Side-chain swaps in a minibinder against a PqqD family protein

This site, on a PqqD family protein from Chloroflexota, posed a problem of mixed chemistry. Valines and isoleucines lay among charged side chains and exposed backbone, so a binder had to cover greasy surface without stranding polar groups away from water.

Target sequence: MTTVETNGIPEIVPGLIWRVVDDNMVVVSPEAGDVHVLSQTGSDIWQLLVDKKGMSEVESYLVDKYIVSHEQAHDDLAQFIQELRAMGLIR

Starting minibinder: NKIKYDKIDVFKMKSEPAKKLKKAILSAMDIMKKLGLSEKEIKEVLDEILDEFPDVLKKLVKEARKAQQ

Every structure and every effect on binding was computed from a model's assessment of the interface, and none was measured. Each variant was made from the best design so far, called the working design. Residues belong to the binder unless marked as the target's.

1. K33I+D47E+L57F touched all three helices. K33 had hydrogen-bonded to the backbone of target P30, D47 had formed a salt bridge and backbone hydrogen bond with target R19, and L57 had rested on target R19, V21 and V26. By prediction, these swaps left the binder holding far less tightly. I33 lost steady contact, E47 merely leaned on target R19, and F57 reached only target V21. Lost polar bonds and a poorly fitting ring could both have contributed.

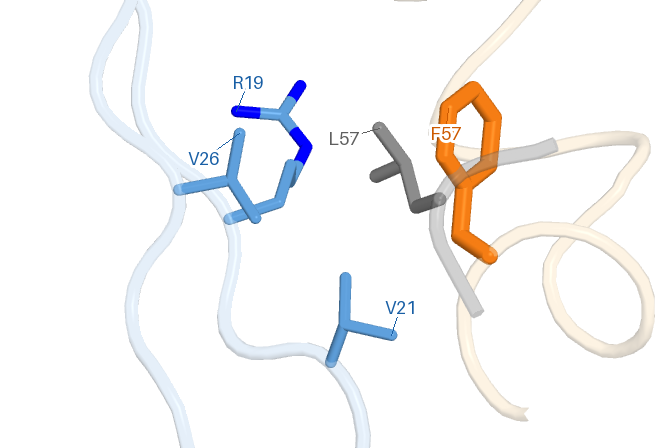
L57F near target R19, V21 and V26, with the old side chain gray, the new one orange and target residues blue. Each close-up shows one of several predicted models, with close polar atoms joined by dashes; the text counts only contacts that most of the models share.

2. In F11N+L57A+A64Y, the outgoing F11 had lain against target V37 and S39, L57 against target R19, V21 and V26, and A64 against target V37. The predicted consequence was much worse binding. N11 kept just its backbone bond to target V37 and A57 touched only target V21, although Y64 spread across target V37, L38 and S39. The tyrosine probably could not repay the hydrophobic surface removed elsewhere.

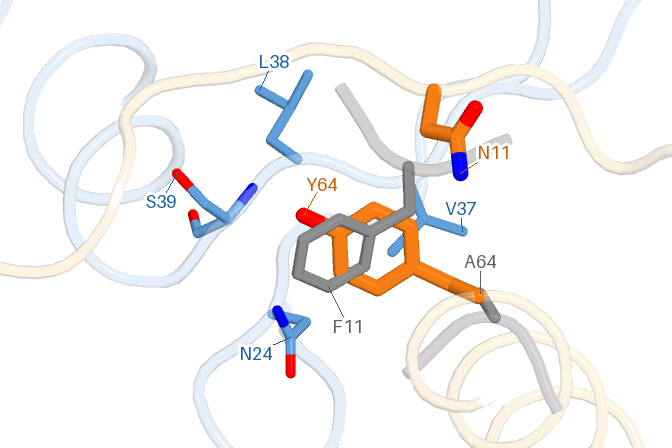
F11N and A64Y with target N24, V37, L38 and S39.

3. Before Y5M+K7Y+I25V, Y5 had touched target Y66 and V68 and hydrogen-bonded to target D76, the K7 backbone had bonded to target S39, and I25 had grazed target V28 and V35. The model registered a large improvement, and this became the working design. V25 settled against target V28 and P30, but M5 had no stable contact and Y7 only brushed target S39. Elsewhere, V10 reached target L84 and K12 formed a salt bridge with target D34. These contacts did not clearly explain so large a gain.

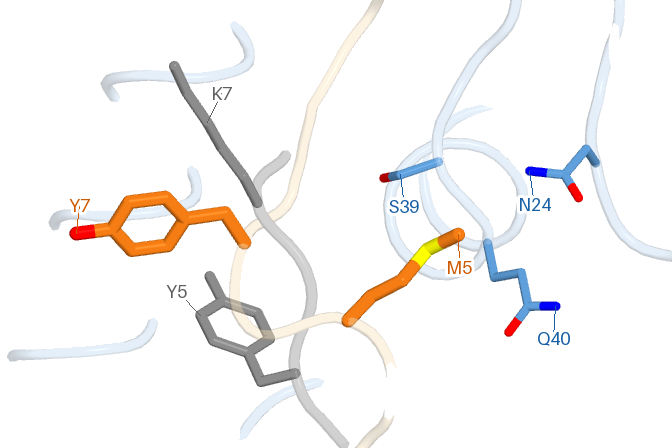
Y5M and K7Y near target N24, S39 and Q40, with the old binder overlaid on the new pose.

4. V25I+D47N restored an isoleucine and removed a charge. V25 had touched target V28 and P30, and D47 had paired with target R19. With both swaps, modelled binding rose, and they were carried forward. I25 touched target P30, while N47 kept the backbone bond to target R19 without the salt bridge. L26 gained target A32 and L50 gained target V28 as other contacts lapsed, so the helices may have seated better overall.

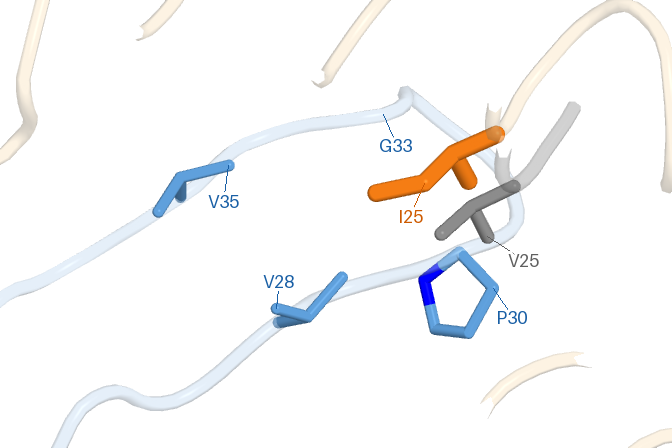
V25I among target V28, P30, G33 and V35.

5. L26F+R65Q replaced a leucine lying on target A32 and G33 and an arginine hydrogen-bonded to target N24 and the backbone of target D22. The pair was predicted to loosen the binder's hold. F26 touched only target G33, and Q65 bonded only to target N24. Glutamine was perhaps too short to span both partners, and the ring may have suited the target's loop less well.

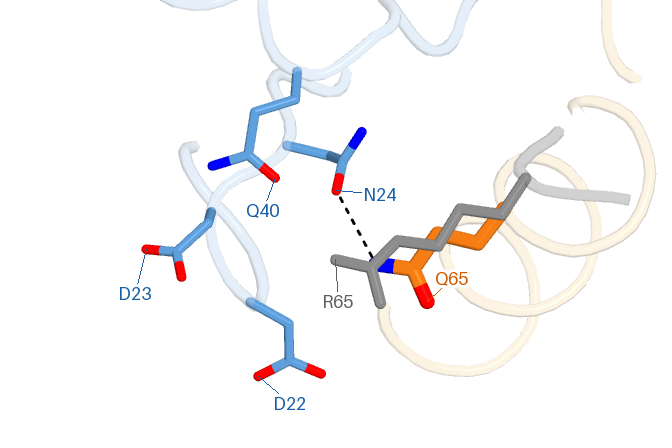
R65Q beside target D22, D23, N24 and Q40.

6. I3N+D9A altered the extended N-terminal segment. I3 had touched target Y66 and paired its backbone with target K65 and I67; D9 had made backbone bonds to target S39, close to the like charge of target E83. The computed result was roughly unchanged binding, and the working design stayed. Both new residues preserved those backbone bonds, which probably made the side chains less important. Removing the charge brought no evident benefit.

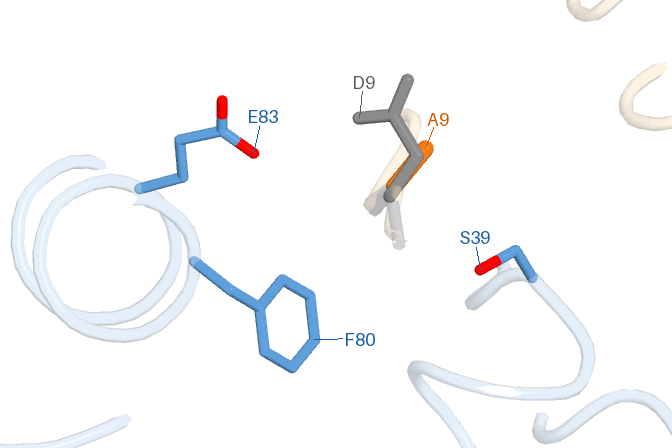
D9A with target S39, F80 and E83.

7. Ahead of K2R+I8L+L50A, K2 had bonded to the backbone of target V63 and lain along target D64, K65 and Y66. I8 had nestled among target T41, I45 and F80, and L50 had covered target I17, R19 and V28. The prediction was a steep regression from the working design. The pose shifted, R2 disengaged, L8 exchanged target I45 for D76, and A50 retained only target R19. Losing contact with both target isoleucines plausibly hurt, though no swap was isolated.

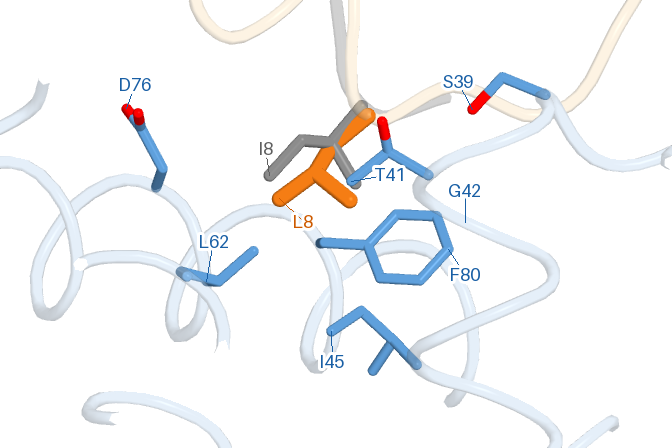
I8L amid target T41, I45, D76, F80 and their neighbors.

8. L57K+L60E put charges where L57 had touched target V21 and L60 had skimmed target V35 and V37. With this pair, binding dropped sharply, according to the model. Neither new residue held a contact, and the binder adopted a different pose. Charged groups are costly to strip of water, and valines offer no compensating bonds, which likely disfavored the earlier arrangement.

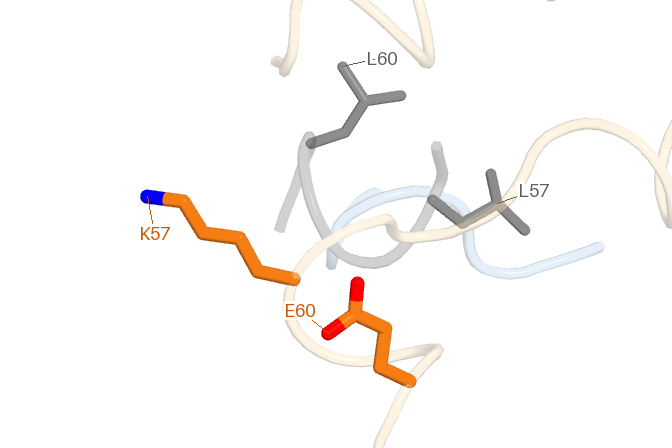
L57K and L60E, with the old binder superimposed on the new pose.

9. In M5Y+N47Q, the methionine had by now been resting on target Y66 and V68, and the asparagine's backbone had bonded to target R19. These swaps were expected to leave the binder less tightly attached. Y5 added a hydrogen bond to target D76 and Q47 one to the backbone of target W18, but L26 left target A32 and G33, and K43 left target G15. The new bonds may have come at the expense of helix packing.

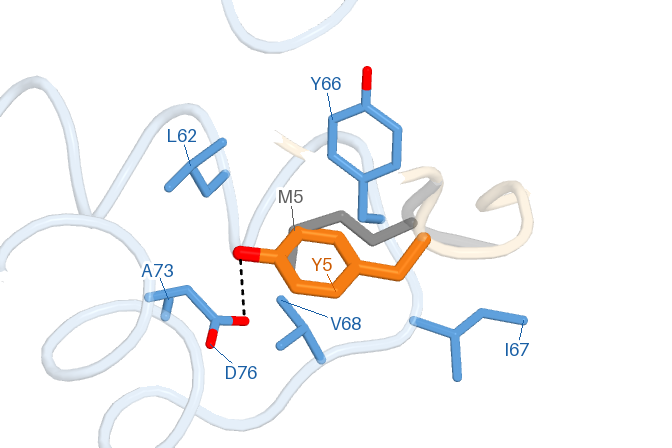
M5Y near target Y66, V68, D76 and surrounding residues.

10. K2G+I8M+V61I changed the lysine running along target V63 to Y66, the isoleucine on target T41, I45 and F80, and a valine on target V21 and N24. The modelled effect was a severe weakening. G2 made no lasting contact, whereas M8 additionally reached target L62 and D76, and I61 target V26 and V37. L26 again left the target's loop. Losing the lysine, or crowding by the larger side chains, may have outweighed the added contacts.

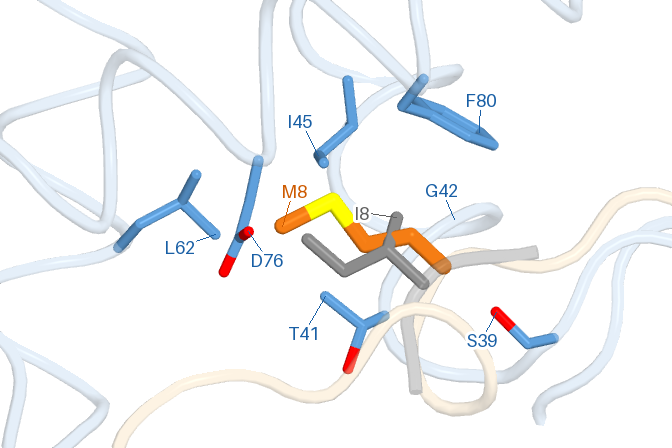
I8M with target residues including T41, I45, L62, D76 and F80.

11. M5Y+K12L revisited the methionine on target Y66 and V68, together with a lysine that had touched target H36 and formed a salt bridge with target D34. The calculation showed little change from the working design, which was retained. Y5 bonded to target D76, and L12 still touched target D34 and H36. The salt bridge therefore seemed dispensable, and N47Q became the likelier cause of the loss in variant 9.

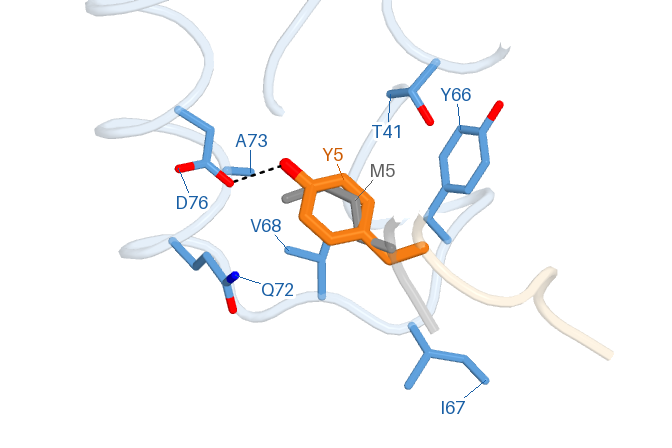
M5Y alongside target residues including Y66, V68, Q72 and D76.

12. I3K+Y7K placed lysines at two positions held through their backbones, I3 by target K65 and I67 and Y7 by target S39. I3 had also touched target Y66. On trying them, the model had binding rise, making this the working design. Those contacts all persisted, although K3 sat near the like charge of target K65. Farther off, N47 settled against target R19 and L57 regained target V26, but the local contacts offered no explanation.

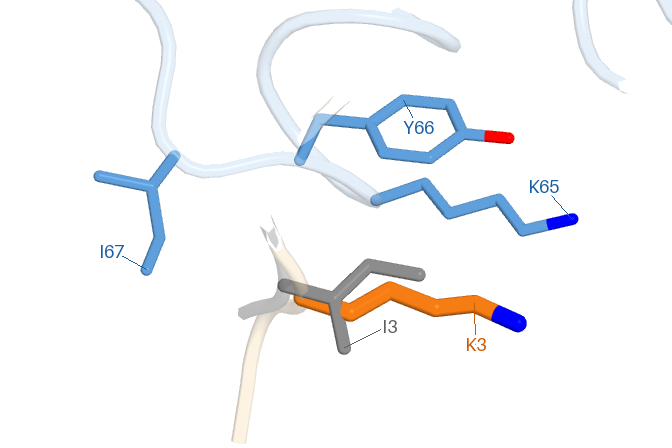
I3K beside target K65, Y66 and I67.

13. D6N+D9A+K12Y removed three charges. D6 had hydrogen-bonded to target T41, the D9 backbone had bonded to target S39, and K12 had paired with target D34. The binder was predicted to hold about as tightly as before, and the swaps were not kept. N6 only grazed target Q40 and T41, A9 maintained the backbone bonds, and Y12 hydrogen-bonded to target D34. These charges apparently contributed little on balance.

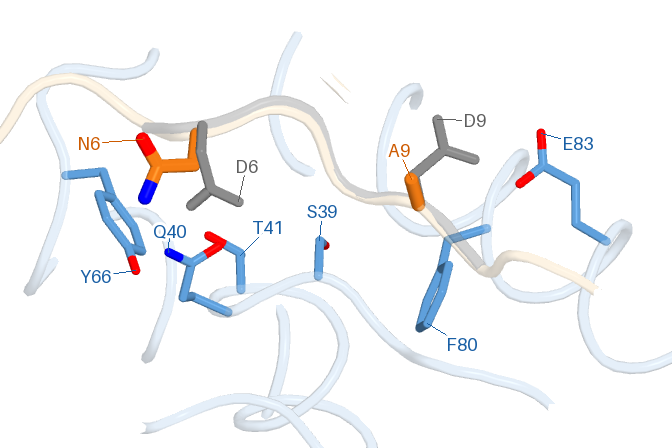
D9A and D6N near target S39, Q40, T41 and E83.

14. Before L21K+K58R+A64M, L21 had pressed on target V35, K58 had scarcely reached target V21 and D22, and A64 had met target V37. The computed consequence was far weaker binding. K21 lost its contact, while R58 touched target V21 and M64 stayed on target V37. V10 also withdrew from target F80 and L84. A charge facing valine, or extra bulk at position 64, could have unsettled the interface.

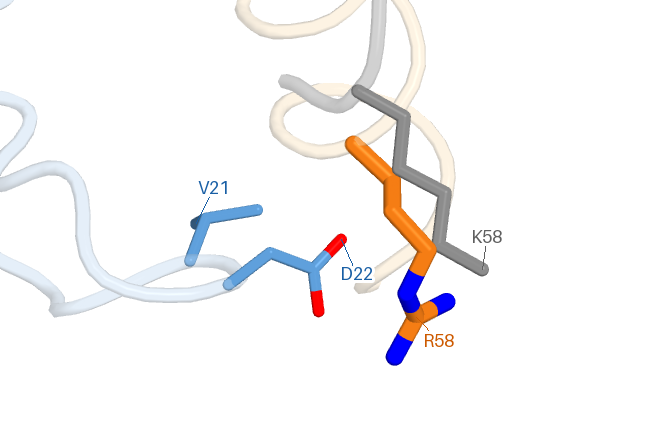
K58R next to target V21 and D22.

15. K22E+L57M reversed a charge beside target G33 and replaced the leucine on target V21 and V26. Predicted binding came out about level with the working design, which remained in place. E22 still touched target G33, and M57 covered both valines plus target R19. Flexible, nonpolar methionine seemingly filled leucine's role, whereas phenylalanine, alanine and lysine had each lost contacts there.

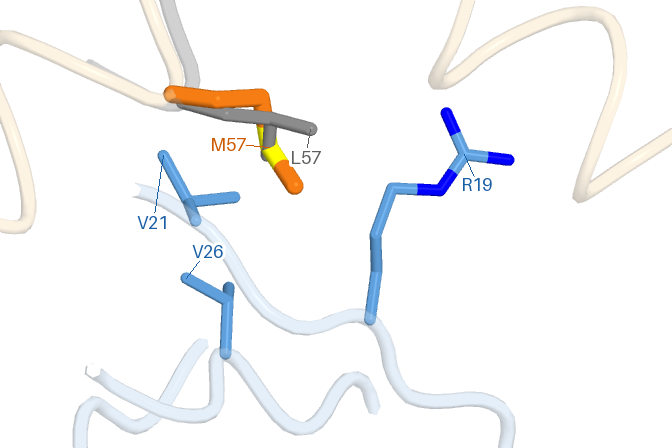
L57M against target R19, V21 and V26.

16. L50R+D51L replaced a leucine lying on target I17 and R19 and an aspartate salt-bridged to that same arginine. With these swaps, modelled binding fell steeply. Neither new residue engaged the target consistently, and V10 lost target F80 and L84. Adding a positive charge near target R19 while removing its acidic partner probably spoiled both packing and charge balance.

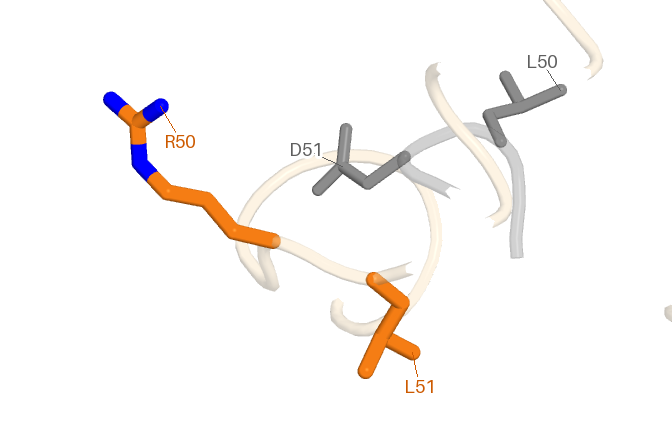
L50R and D51L, with the old binder laid over the new pose.

The best design overall was variant 12, predicted to bind far better than the start, with a confidently modelled interface. Positions 7 and 25 had returned to their original residues, leaving a net change of I3K+Y5M+D47N.

Final sequence: NKKKMDKIDVFKMKSEPAKKLKKAILSAMDIMKKLGLSEKEIKEVLNEILDEFPDVLKKLVKEARKAQQ

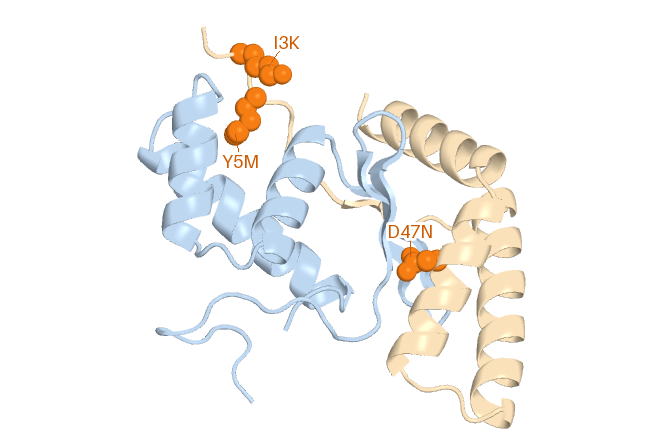
The final complex, with the target pale blue, the binder pale orange and side chains that differ from the start as orange spheres.

The predictions favored an extended binder segment whose backbone, at positions 3, 7, 9, 11 and 13, hydrogen-bonded to the target. Along it, they favored K2 beside target V63 to Y66, I8 against target I45 and F80, and V10 against target F80, L84 and M87. Positions 3, 6, 9 and 12 tolerated varied side chains, and position 5 appeared to accept methionine or tyrosine.

On the helices, the model preferred medium-sized nonpolar residues: L21 on target V35, L26 on target A32 and G33, L50 on target I17, and leucine or methionine at 57 on target V21 and V26. Around these, N47 and D51 engaged target R19, and R65 spanned target D22 and N24.

Because swaps always came in groups, the preferences at single positions remained inferences. The predictions argued against charges at 21, 50, 57 or 60, against trimming 50 or 57 to alanine, and against lengthening residue 47 or replacing K2 and I8 together.